# Editing a minibinder against a RusA family endonuclease

The starting design is a 70-residue minibinder that lays two helices and their connecting loop against a RusA family crossover junction endodeoxyribonuclease.

Target sequence: MEIETIYGQVIAKANNYQAVPGKDGQKRIIKNDRIREYEKSFCLQCKKYRGRRISGRFKLFIRVWHGSIRFDLDNALKTILDCLQMVEAITNDSLCFEIHAEKRIDQRNPRVEFGLEEINEQKNIFSQNKAI

Starting design: SLEKIKRYQRIAAILMAKLHALIAKPKVSDKDFKEIARIRDLLHKYVAKLEKEKAKYAKKEAKGGGKHNQ

In silico complex, binder last:
Amino acid sequence: MEIETIYGQVIAKANNYQAVPGKDGQKRIIKNDRIREYEKSFCLQCKKYRGRRISGRFKLFIRVWHGSIRFDLDNALKTILDCLQMVEAITNDSLCFEIHAEKRIDQRNPRVEFGLEEINEQKNIFSQNKAI
Amino acid sequence: SLEKIKRYQRIAAILMAKLHALIAKPKVSDKDFKEIARIRDLLHKYVAKLEKEKAKYAKKEAKGGGKHNQ
């Protein structure tokens, strides 16, 4: 299994929108740039898994090095799966059947280390021929 | 071992700052893309060196070597 490292602090998708003053005092909802900046960073760094188009069921193995204990592991997983789909490492994140994830803290070098593994079907013991 | 950890941390910090500056550019040229890849490779090298030195330090503490590191 190949391991790829993407440097930078993973940003939670939930912080992607904010209200700002609009014309005539009306509030407008805009997409802030934090997650978009992370997605750009991921796309510019990802090379080993870019364009593999894994189309079967897969396992994600991931270690998220957050810059602070305040950042959640689960929110980071959704961001990474979205990024993997954007760079066409996978065709659909709904085919992620197993996640093996760790949260670690590195204030100075926030990053994510990950690998993907397609799930090979084990031989089904009930598929044996039961001839007379 | 702490001196190596400090040195590798400083190098990684410089590389991380250079990486983020390139990514932040409004337009990333082919030359910039190659530089990003090269800085990533260097970051991987020095972050691996950091983790290795930290593991050495942790192993010494597990053995109870009796040293008082500051």

On binder helix 1, Q9 meets target R108, M16 rests on target Y7 and N109, and I23 sits against target S41, L44 and Q45. Binder V28, F33 and I36 gather around target L44, while helix 2 runs past target Y7 to R111. All structures and outcomes here are computed, with no experiment behind them.

Each mutant is built on and compared with the current lead, initially the starting design. Residues are the binder's unless marked as the target's.

## Mutant 1

With L to N at position 19 and L to Q at position 43, does the modelled hold change?

Prediction: Yes, it loosens greatly. L19 grazes target Y7 and L43 rests on it, whereas their polar replacements hydrogen-bond to target Q85, M86 and E88 in a different pose. The leucines may help seat the binder.

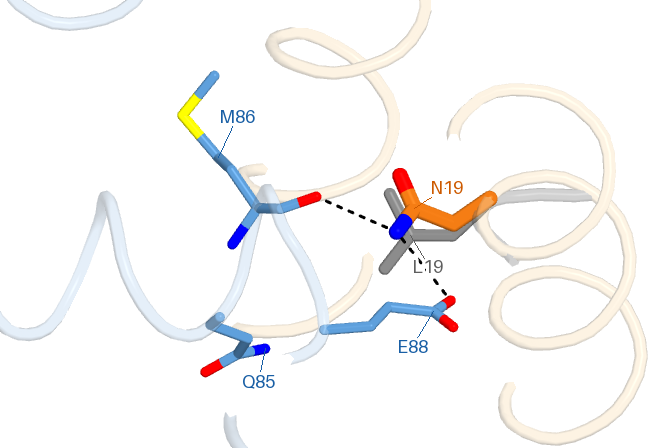
L to N at position 19 near target Q85, M86 and E88, with the old binder overlaid on the new pose (old side chain gray, new orange, target blue). The close-ups each come from a single predicted structure, whose polar contacts are dashed; the text follows the consensus of the predictions, so the two can differ.

## Mutant 2

Is a mutant with R to L at position 40 and L to V at position 43 expected to match the current lead?

Prediction: No, it falls far short. L40 keeps arginine's packing but loses its salt bridge to target E4 and its hydrogen bonds. V43 still touches target Y7, though H44's backbone bond there disappears. Neither edit can be blamed alone.

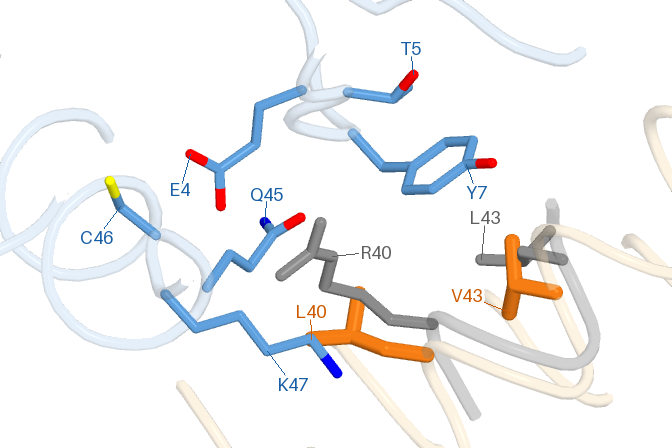
R to L at position 40 and L to V at position 43, near target E4, Y7 and Q45.

## Mutant 3

Do L to V at position 19, R to N at position 40 and H to Y at position 44 strengthen or weaken predicted binding?

Prediction: They weaken it greatly, and no reliable pose emerges. All three original residues border target Y7, so that patch may be disrupted.

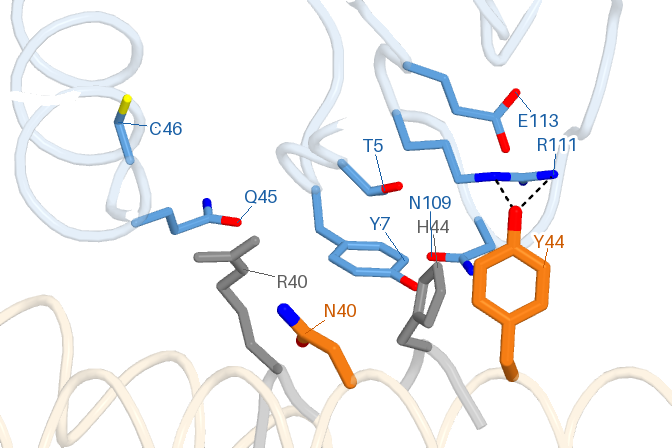
R to N at position 40 and H to Y at position 44, near target T5, Y7 and Q45.

## Mutant 4

Do H to F at position 20 and R to V at position 40 improve computed binding?

Prediction: Yes, and this becomes the current lead. H20 only grazes target G8, while F20 covers target Y7 and G8. V40 retains packing against target Y7 and Q45, and D41 gains a salt bridge to target K47. These contacts plausibly outweigh arginine's lost polar bonds.

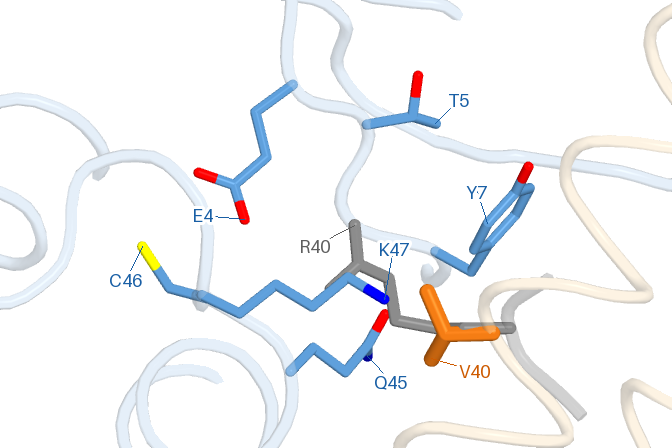
R to V at position 40, near target Y7, Q45 and K47.

## Mutant 5

Judge L to A at position 19 with I to L at position 23: does predicted binding drop?

Prediction: Yes, sharply, leaving no dependable pose. I23's branched shape may suit the target helix around L44, but trimming L19 could also be responsible.

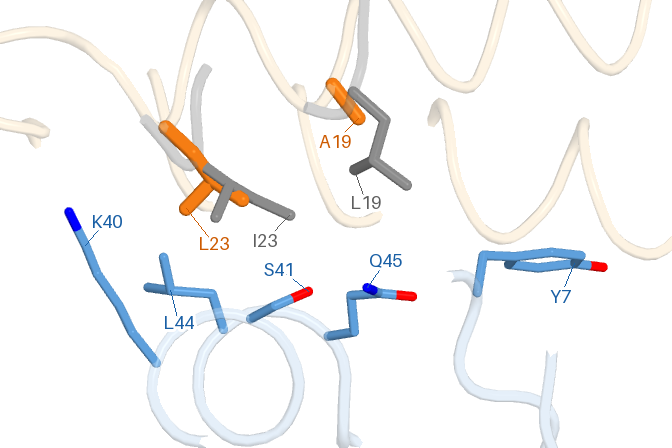
L to A at position 19 and I to L at position 23, overlaid on the earlier pose near target L44 and Q45.

## Mutant 6

With K to E at position 25, V to W at position 40 and V to Y at position 47, does the modelled hold change?

Prediction: Yes, it weakens severely, and placement becomes uncertain. Large rings may not fit where the valines meet target Y7, Q45 and R111. Position 25, previously backbone-bonded to target K40, also reverses charge.

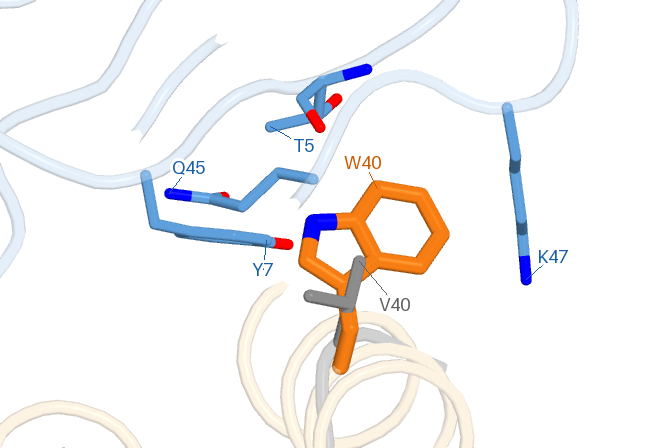
V to W at position 40, overlaid on the earlier pose near target Y7 and Q45.

## Mutant 7

Is a mutant with L to E at position 43, V to W at position 47 and E to W at position 51 expected to equal the current lead?

Prediction: No, it misses widely, with no trustworthy pose. Possible causes are a charge where leucine covered target Y7, and two bulky rings crowding target R111.

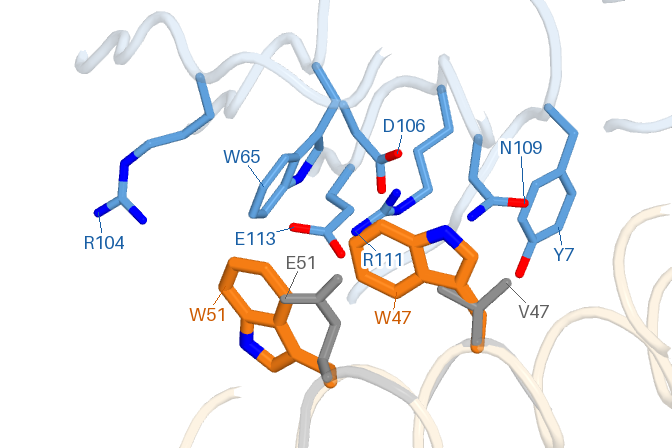
V to W at position 47 and E to W at position 51, overlaid on the earlier pose near target W65 and R111.

## Mutant 8

Do L to K at position 19 and D to I at position 41 make a stronger or weaker predicted binder?

Prediction: Much weaker, and its pose is unresolved. Isoleucine cannot keep D41's salt bridge to target K47, and lysine puts charge where leucine skimmed target Y7 and Q45.

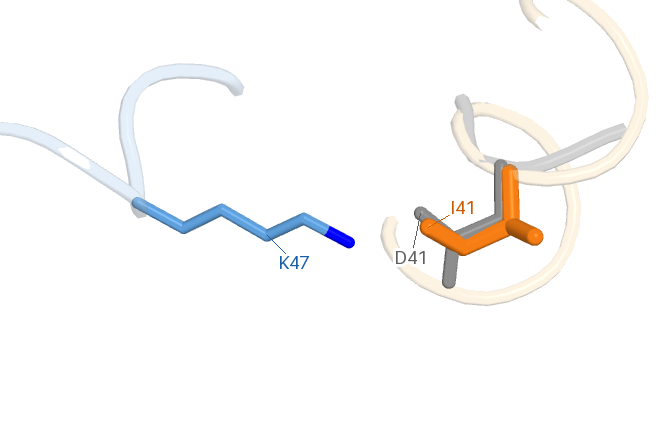
D to I at position 41, overlaid on the earlier pose near target K47.

## Mutant 9

Do Q to M at position 9 and L to Y at position 50 improve computed binding?

Prediction: No, it regresses. M9 leans on target R108 as glutamine did, and Y50, like leucine, only brushes the target. The contacts do not explain the decline.

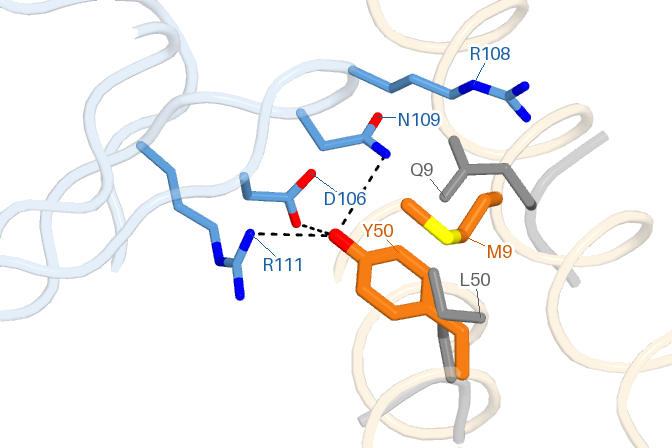
Q to M at position 9 and L to Y at position 50, near target D106, R108 and N109.

## Mutant 10

Judge I to F at position 23 with E to T at position 51: does predicted binding drop?

Prediction: Yes, it drops. F23 preserves isoleucine's contacts, while T51 gives up the salt bridge to target R111. Either that loss or the ring's bulk could matter.

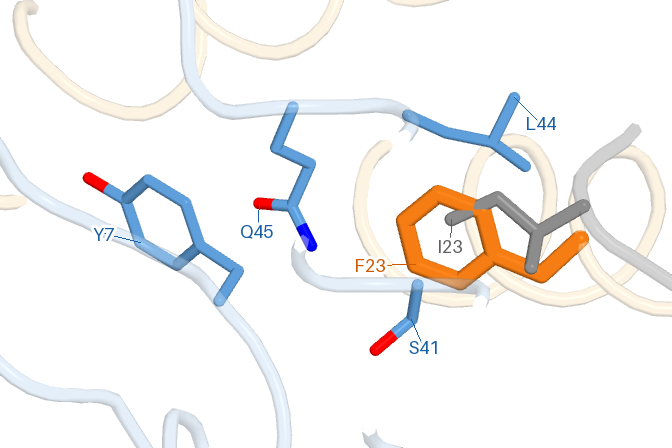
I to F at position 23, near target S41, L44 and Q45.

## Mutant 11

With A to S at position 37 and A to P at position 48, does the modelled hold change?

Prediction: Yes, it tightens, making this the current lead. Serine's hydroxyl hydrogen-bonds to target K47, which alanine scarcely reached. P48 has no stable target contact, but proline can bend a helix, perhaps explaining H44's new contacts with target T5 and Y7.

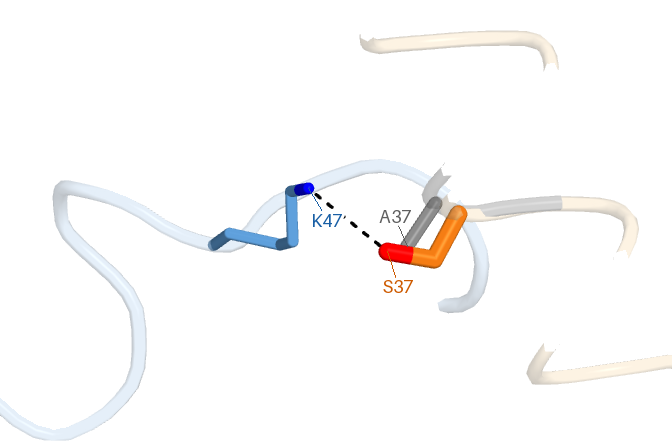
A to S at position 37, near target K47.

## Mutant 12

Is a mutant with A to N at position 12, F to H at position 20 and V to Y at position 28 expected to match the current lead?

Prediction: No, it falls short. Position 12 stays marginal and Y28 adds a hydrogen bond to target K40, but K25's bond there disappears. Losing F20's packing against target Y7 and G8 probably contributes.

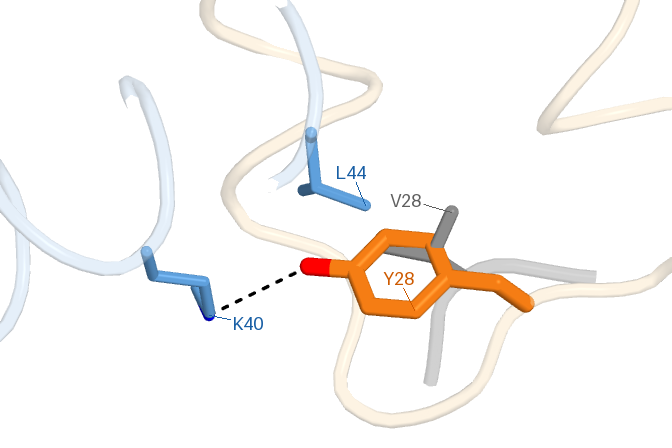
V to Y at position 28, near target K40 and L44.

## Mutant 13

Do A to S at position 13, H to D at position 44 and K to S at position 67 strengthen or weaken predicted binding?

Prediction: They strengthen it, and this becomes the current lead. D44 sheds histidine's packing but keeps both hydrogen bonds to target Y7, perhaps as a better acceptor. K54 gains a salt bridge to target D106. Neither serine steadily touches the target, though indirect effects are possible.

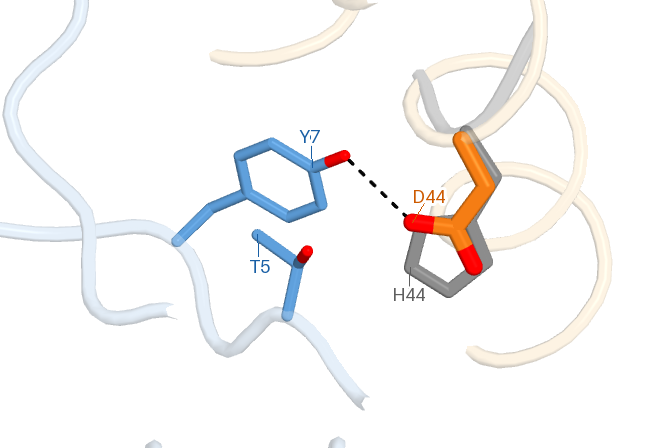
H to D at position 44, near target T5 and Y7.

## Mutant 14

Do S to E at position 13, L to V at position 50 and E to Q at position 51 improve computed binding?

Prediction: No, it is about level, so the current lead stays. E13 pairs with target R108, and Q51 replaces a like-charge encounter with target D106 by a hydrogen bond. These gains may offset the salt bridges lost at positions 51 and 54.

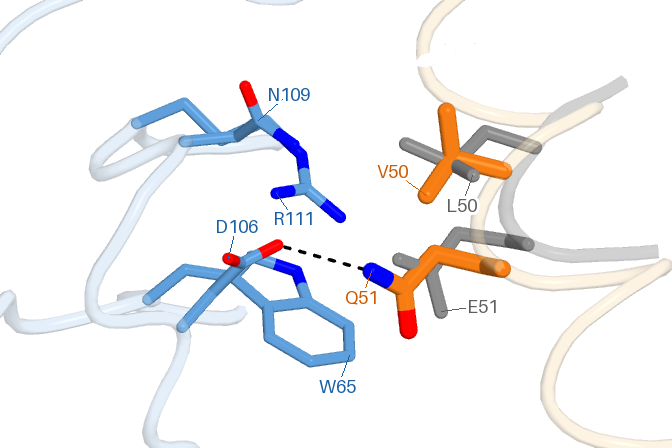
E to Q at position 51 and L to V at position 50, near target W65, D106 and R111.

## Mutant 15

Judge F to Y at position 33 with V to R at position 47: does predicted binding drop?

Prediction: Yes, steeply. Y33 still rests on target L44. R47 pairs with target E113, but loses valine's contact with target Y7 and brings positive charge beside target R111, making it the likelier cause.

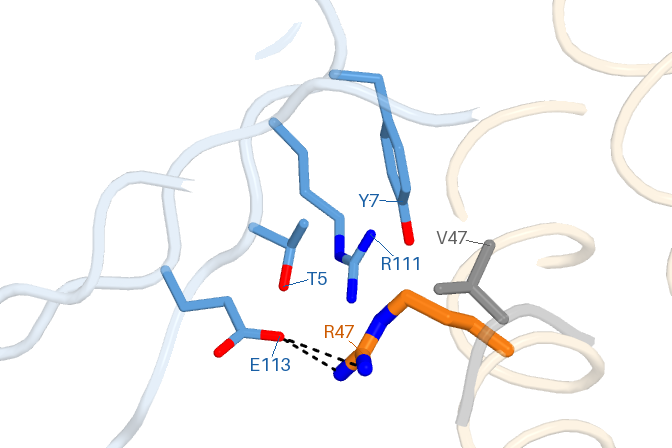
V to R at position 47, near target Y7, R111 and E113.

## Mutant 16

With S to D at position 37, D to H at position 44 and K to E at position 54, does the modelled hold change?

Prediction: Yes, it loosens greatly. D37 loses serine's hydrogen bonds to target K47, and E54 cannot pair with target D106. H44's restored packing against target T5 and Y7 apparently fails to compensate.

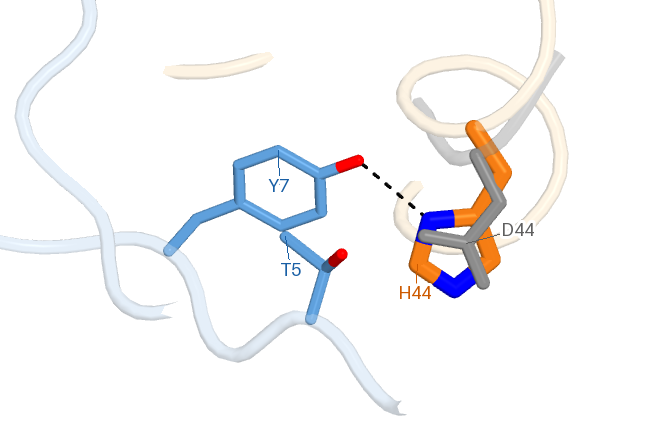
D to H at position 44, near target T5 and Y7.

## Mutant 17

Is a mutant with M to S at position 16 and F to N at position 33 expected to equal the current lead?

Prediction: Yes, it roughly matches it, without replacing it. M16's contacts with target Y7 and N109 vanish, and N33 hardly reaches target L44. Other residues may cover these patches well enough.

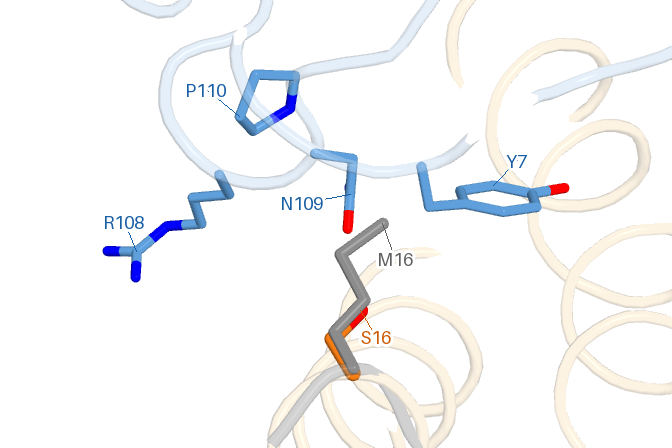
M to S at position 16, near target Y7 and N109.

## The resulting design

Mutant 13 is best overall, with predicted binding far better than the starting design's. It carries the new residues S13, F20, S37, V40, D44, P48 and S67.

Final sequence: SLEKIKRYQRIASILMAKLFALIAKPKVSDKDFKEISRIVDLLDKYVPKLEKEKAKYAKKEAKGGGSHNQ

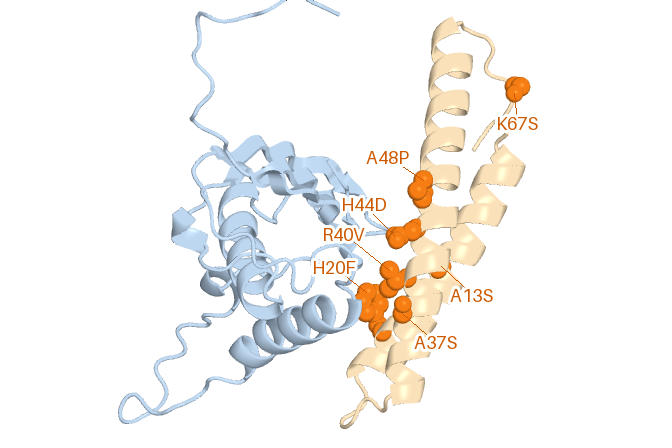
The final complex, with the target pale blue, the binder pale orange and side chains that differ from the start as orange spheres.

## What this target wants

Because edits always come in groups, single-position preferences are inferences. The predictions favor hydrophobic cover over target Y7, L44 and Q45: an aromatic F20, aliphatic L19, I23 and L43, and compact V40 and V47. Around it they favor short polar partners, with S37 and D41 engaging target K47 and D44 bonding to target Y7.

M16 and F33 appear replaceable, as do the salt bridges of E51 and K54 when other polar contacts arise. The predictions disfavor replacing L19, making position 43 polar, placing large rings at 40 or 47, removing the partners of target K47, and setting positive charge beside target R111.